# Side-chain variants of a minibinder against ClpS

Target, the ATP-dependent Clp protease adapter protein ClpS (Sinorhizobium/Ensifer group): MSDNEVAPKRKTRVKPKLERPRLYKVILVNDDYTPRDFVVMVLKAIFRMSEEAGYRVMMTAHKLGTSVVVVCARDIAETKAKEATDLGKEAGFPLMFTTEPEE

Starting design, an 80-residue minibinder: SQEETAKRYIKETRALLSELRRLVDEKKSAGFDSEDLEKRYKGAEHFFEVALAIFADTGKAKYFIFAIQAAKRGIAVARQ

Predicted complex (target, then binder):
């Protein structure tokens, strides 16, 4: 636990770090006001889900409080979460999609 | 029937989207900030496209109501 190692001696060359893009989850948050059919429609429109996959994601959020919609690059995840949330707002519903890093 | 219901909803949605498009273009031409209205138009249009695809795949007409509602709300905002 206390063995945070540090090897400060890499001096003779600089290696470019191979950076894997950090992936982000888009999370559907359950609420009691957004119609189920509207949630499925948004999942199809923004996340290109099939009707069956959208229903499963919506029901998972209903049962467990949240559901993972997709895992993708940060900028895409944030953009789609905002787009989906804004569509709910435009329709008058408190629909919420959030993002968090995948671990 | 679901087909007759879809025909009515499609006709209504197209009329509402056409009206919203017209109002957005009028605001833009008059020099008003129309960014929010353009976003509303695109959202309503998107709901309509998804509703059409679902109807074609499953025969269910119910999702058109969300496109109709979104277009009506955009029109109401544009008229304020």
């Amino acid at each position: 636990m206390s063995d945070n190692e540090v090897a400060p001696k890499r001096k003779t060359r600089v290696k470019p770090k191979l950076e894997r893009p950090r992936l982000y989850k888009v999370i559907l948050v359950n609420d009691d006001y957004t119609p189920r059919d509207f949630v499925v429609m948004v999942l199809k429109a923004i996340f290109r889900m099939s009707e069956e996959a959208g229903y499963r994601v919506m029901m998972t959020a209903h049962k467990l409080g949240t559901s993972v919609v997709v895992v993708c690059a940060r900028d895409i995840a944030e953009t789609k979460a905002k787009e989906a949330t804004d569509l709910g707002k435009e329709a008058g519903f408190p629909l919420m999609f959030t993002t968090e890093p995948e671990e | 029937s679901q087909e007759e219901t879809a025909k009515r909803y499609i006709k209504e949605t197209r009329a509402l989207l056409s009206e919203l498009r017209r109002l957005v273009d009028e605001k833009k031409s008059a020099g008003f900030d129309s960014e929010d209205l353009e976003k509303r138009y695109k959202g309503a249009e998107h709901f309509f496209e998804v509703a059409l695809a679902i109807f074609a795949d499953t025969g269910k007409a119910k999702y058109f109501i969300f496109a109709i509602q979104a277009a009506k709300r955009g029109i109401a905002v544009a008229r304020q």

## The site

The site on ClpS was mostly helical. Its nonpolar surface included F38, M41, A45, L87 and A91, along with the loop residues P35 and F93, and its charged residues were D37, K44, E51 and E90.

From helix 2 of the starting binder, F47 lay against target F38, M41 and L87, V50 against M41 and A45, and I54 against K44. From helix 3, K62 formed a salt bridge with target D37, Y63 met D37 and M41 and hydrogen-bonded to E51, and F66 covered P35, D37, F38 and M41.

All structures and outcomes here came from computational prediction, not from an assay. Each variant was compared with the working design, meaning the best design up to that point.

## Helix 2 at the rim of the site

Introducing T58I was predicted to lower binding to the target sharply. Binder T58 had only grazed target E51, and with isoleucine the binder could not be placed reliably on ClpS. The edit traded a hydroxyl group for more hydrocarbon, but so marginal a contact did not explain the size of the loss.

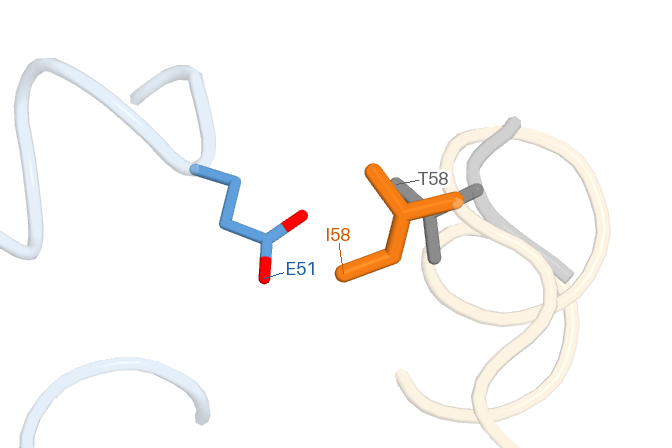
T58I near target E51, with the old side chain in gray, the new one in orange and target residues in blue. In every panel, a dashed line is a polar contact in that particular model; only those that persist from model to model count as bonds in the text.

Taken on its own, G43M appeared to disfavor modelled binding. Binder G43 had made only glancing contact with target L87, whereas the methionine rested against target E90. The new contact may not have repaid the cost of fitting a long, flexible side chain where there had been none.

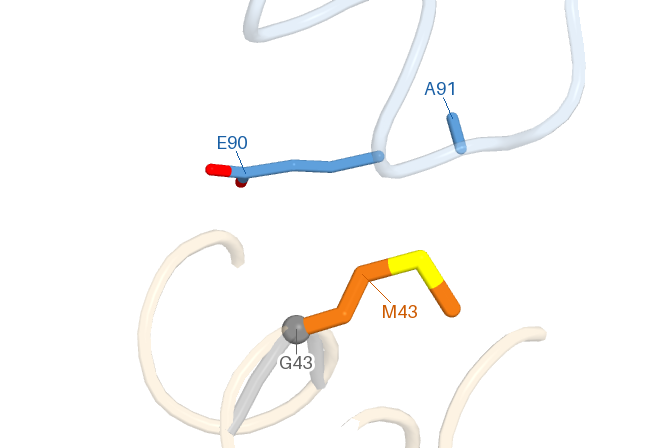
G43M with target E90 and A91.

The G43Y variant was predicted to bind the target far worse. With a rigid aromatic ring replacing the glycine beside target L87, no dependable complex emerged. Together with G43M, this suggested that helix 2 had little room for bulk here, and the starting sequence remained the working design.

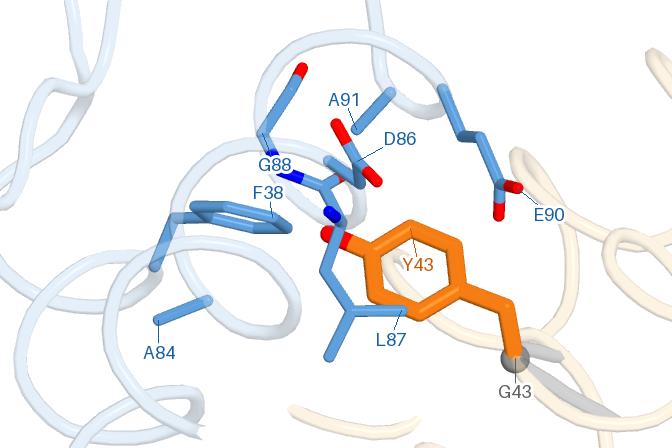
G43Y with surrounding target residues, including F38, L87, E90 and A91.

## Helix 1 and the helix 3 face

The I10K variant was set against the working design, and its computed binding was far superior. Neither residue at this helix 1 position kept a steady contact with ClpS. The gains lay elsewhere: binder H46 met target L87, binder F47 reached target E90, and binder K62 added a salt bridge to target E51. Replacing a branched hydrophobic residue with a flexible, charged one may have changed how the binder's helices settled together, although the contacts did not reveal a mechanism. I10K was carried forward.

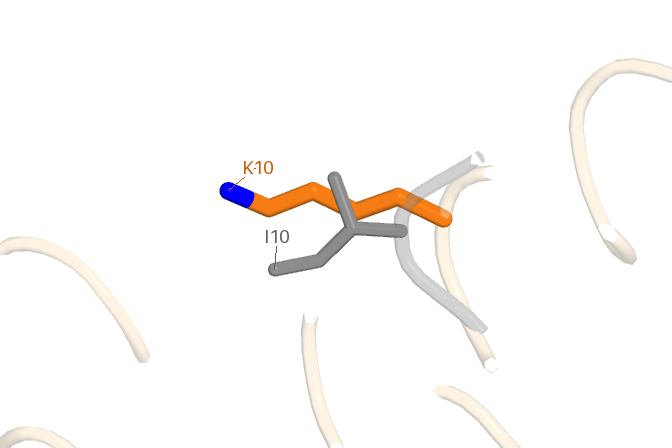
I10K, with no target residue close enough to be drawn.

In the F66L variant, predicted recognition of the target was much poorer than in the working design. The ring of binder F66 had spanned target P35, D37, F38 and M41, and with leucine the binding mode became uncertain. Hydrophobic character alone seemed insufficient where a broad, flat ring had been.

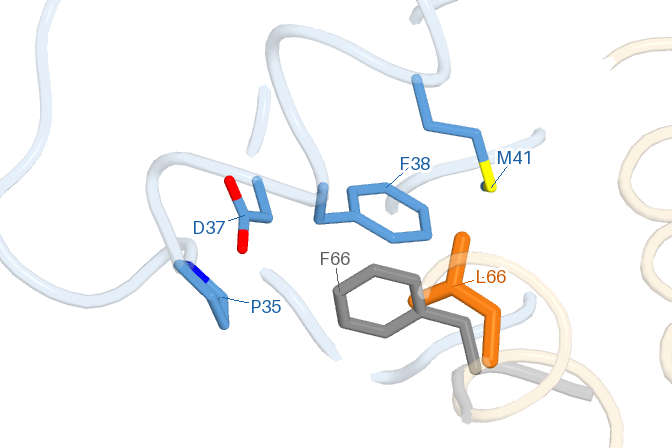
F66L with target P35, D37, F38 and M41.

Put simply, K62N was expected to make the binder stick much less tightly. Binder K62 had lain along target D37 and formed salt bridges with both D37 and E51. Asparagine, shorter and neutral, could not supply those ion pairs, which probably explained why the variant lacked a well-defined position on the target.

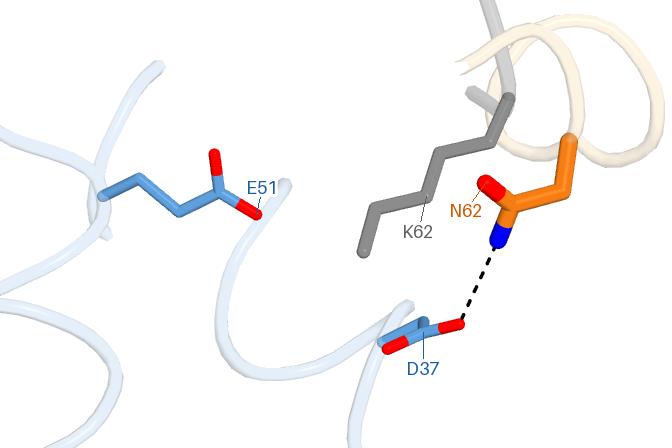
K62N with target D37 and E51.

Introducing R21K left predicted binding essentially intact. Neither arginine nor lysine at this helix 1 position engaged the target consistently, and the positive charge was conserved. The edit brought no clear advantage and was not retained.

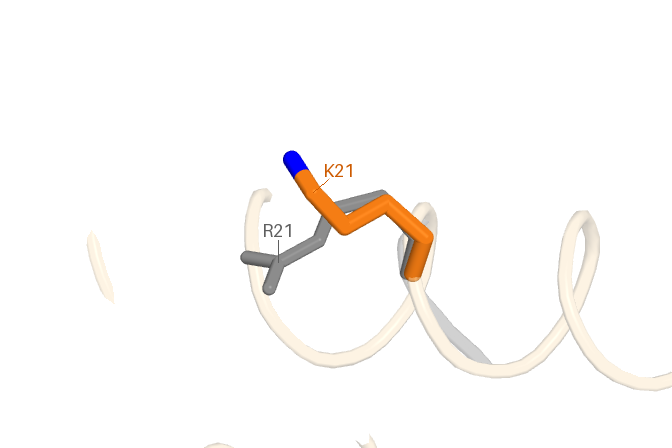
R21K, with no target residue near enough to appear.

Taken on its own, K62Y appeared to disfavor modelled binding strongly. Tyrosine offered bulk and a hydroxyl group, but no positive charge to pair with target D37 and E51, and no credible docked arrangement was found. A larger packing surface apparently could not stand in for the lysine's salt bridges.

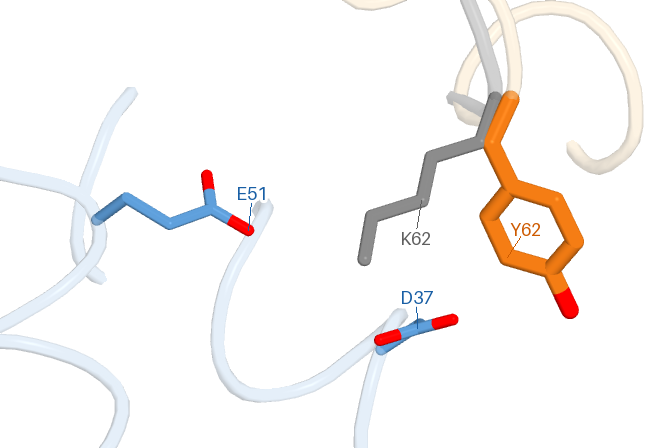
K62Y with target D37 and E51.

The K62H variant was computed to bind the target far worse. Its placement on ClpS was unresolved. Histidine has less reach than lysine and is mostly uncharged at neutral pH, so it was probably a poor partner for the carboxylates of target D37 and E51.

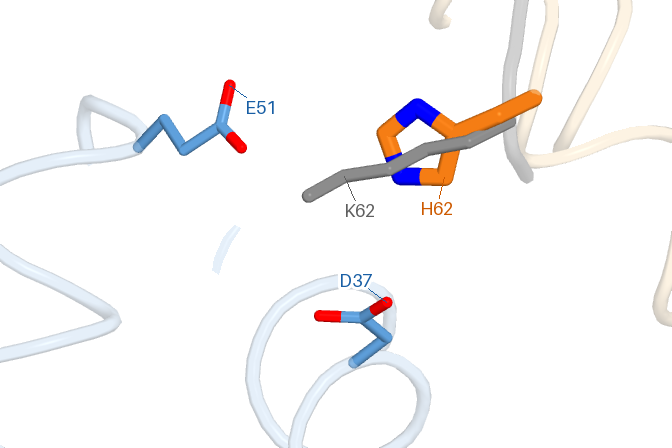
K62H with target D37 and E51.

When the R73D variant was set against the working design, its predicted binding was markedly inferior. Binder R73, on helix 3, had hydrogen-bonded to the backbone of target A91, and the variant gave no trustworthy complex. Aspartate could not donate such a bond, and its negative charge may also have been repelled by nearby target E90.

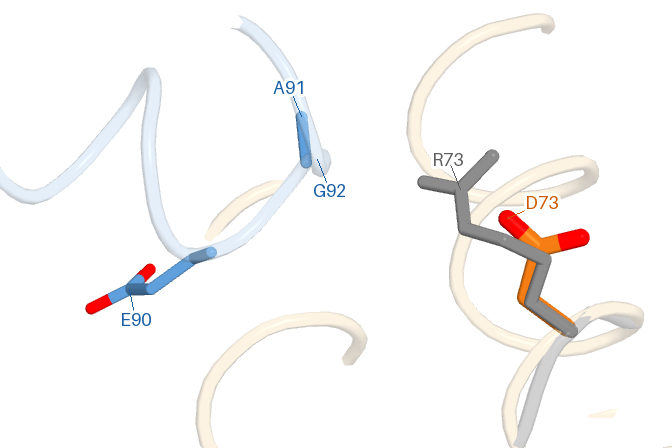
R73D with target E90, A91 and G92.

## The nonpolar patch and its charged border

In the F47N variant, modelled recognition of the target was far poorer than in the working design. Binder F47 had nestled among target F38, M41, L87, E90 and A91, whereas the asparagine variant could not be docked with any certainty. A small polar amide was presumably unable to cover this largely hydrophobic patch and costly to bury against it.

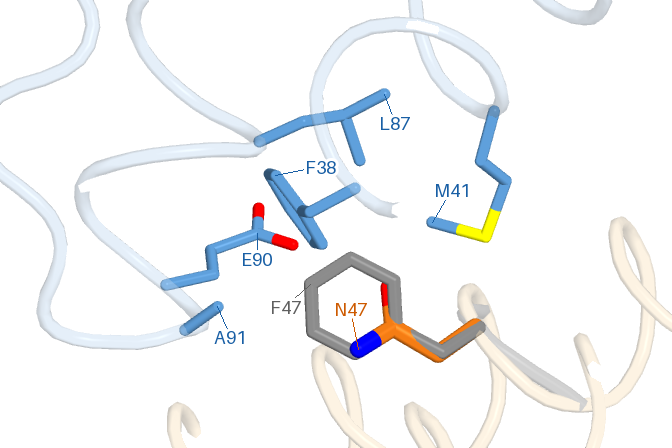
F47N with target F38, M41, L87, E90 and A91.

Put simply, K62E was predicted to make the binder hold the target far less tightly. The edit put a negative charge where lysine had paired with target D37 and E51, and no reliable bound structure resulted. Repulsion may have contributed, but asparagine, tyrosine and histidine had also fared badly, so loss of the long, cationic side chain was the likeliest common cause.

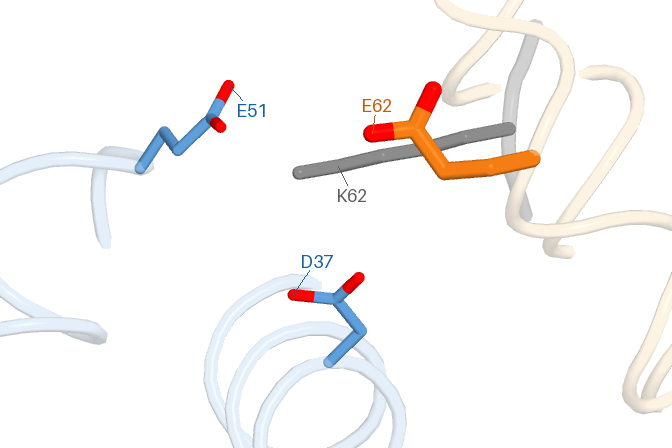
K62E with target D37 and E51.

Introducing T58I, this time into the design carrying I10K, raised predicted binding. Here binder T58 had only brushed target K44. The isoleucine settled against target E51, and binder K60, in the adjoining loop, gained a salt bridge to the same residue, while binder Y63 lost contact with target K44. The larger nonpolar side chain may have supported the aliphatic part of E51, leaving its carboxylate available for pairing.

The same edit had been strongly unfavorable in the starting design, so its computed effect depended on I10K, for reasons the contacts left open. The working design became I10K+T58I.

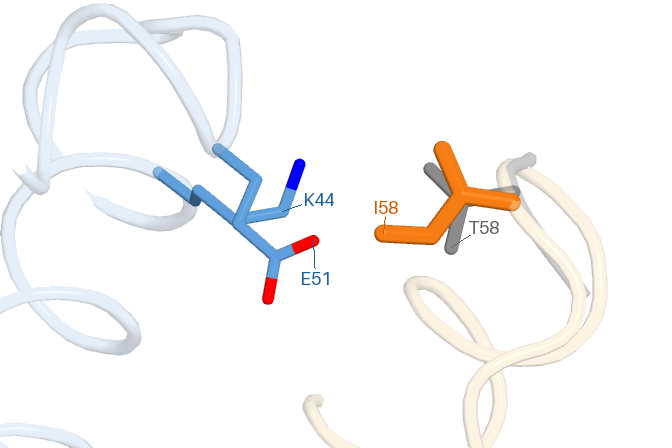
T58I with target K44 and E51.

Taken on its own, F66N appeared to weaken computed binding severely. The edit removed the ring that had covered target P35, D37, F38 and M41, leaving the binder's position in doubt. Asparagine added polarity, but since nonpolar leucine had also done poorly, the missing ring surface was the simpler explanation.

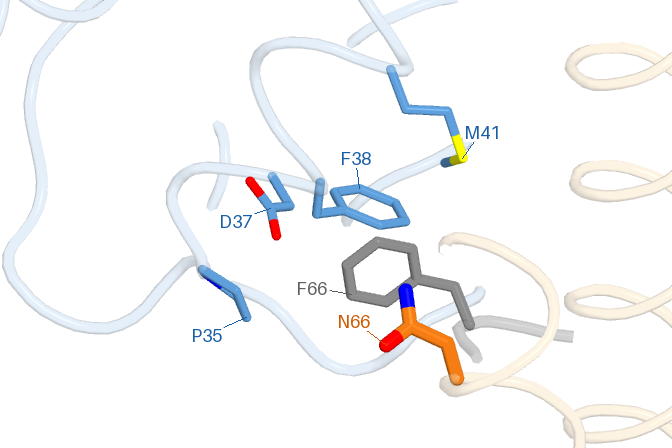
F66N with target P35, D37, F38 and M41.

The F47L variant was predicted to bind the target better. Leucine kept the contacts with target F38, L87, E90 and A91 and gave up the one with M41. Nearby, binder H46 gained packing and a hydrogen bond with target E90, and binder V50 exchanged target A45 for L87. Binder K62 lost its salt bridge to target E51, and binder F66 no longer met target M41.

A smaller side chain that was still hydrophobic, unlike asparagine, may have let helix 2 sit more snugly against target L87 and E90. F47L joined the working design.

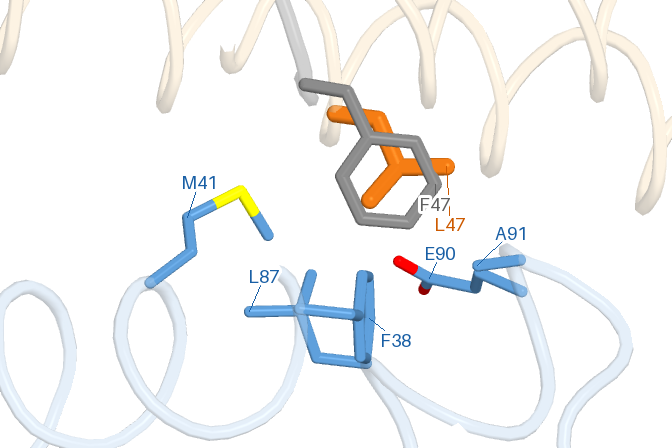
F47L with target F38, M41, L87, E90 and A91.

Set against that working design, the F66V variant was far inferior in predicted binding. Binder F66 had covered target P35, D37, F38 and F93, whereas valine reached only F38 and M41. Target K44 lost its salt bridge with binder D57 and its contact with binder I58, and binder V50 parted from target L87. Binder K62 regained its salt bridge to target E51, but this did not compensate. Like leucine and asparagine, valine seemed too small to replace the ring, and the edit was not kept.

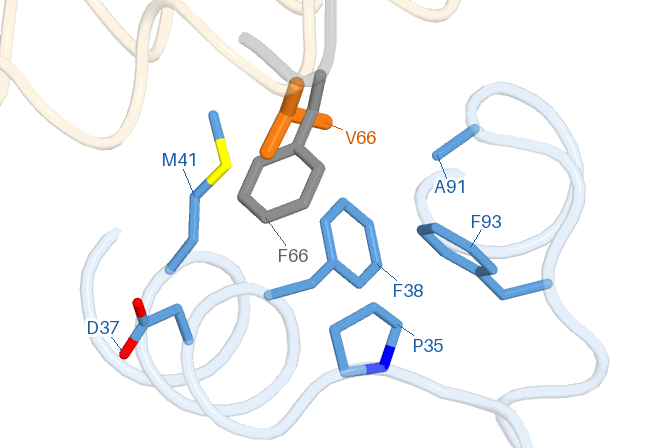
F66V with target P35, D37, F38, M41, A91 and F93.

## The interface as a whole

The best design overall was I10K+F47L+T58I. Its interface was modelled with confidence, and it was predicted to bind far better than the starting design.

Final design: SQEETAKRYKKETRALLSELRRLVDEKKSAGFDSEDLEKRYKGAEHLFEVALAIFADIGKAKYFIFAIQAAKRGIAVARQ

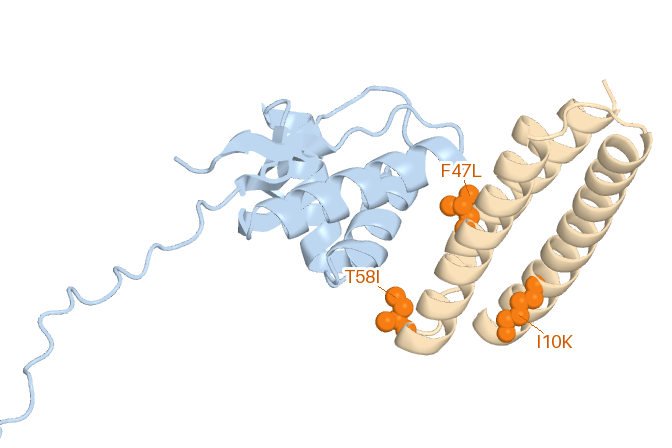
The whole final complex, with the target in pale blue, the binder in pale orange and the side chains that differ from the start as orange spheres.

On binder helix 3, the predictions favored a broad aromatic side chain at position 66, over target P35, D37, F38 and F93. They also favored long, positively charged residues on either side: K62 for the salt bridge to target D37, and R73 for the hydrogen bond to the backbone of target A91.

On helix 2, they favored a hydrophobic residue at position 47 against target F38 and L87, with leucine ahead of phenylalanine. Isoleucine at position 58, beside target K44 and E51, was preferred only with lysine at position 10, which lay outside the interface. Binder H46, V50, I54, D57, K60 and Y63 completed the modelled contact surface but were not varied.

The predictions argued against bulky residues at binder position 43, a small polar residue at 47, neutral or acidic residues at 62, smaller nonaromatic residues at 66, and aspartate at 73.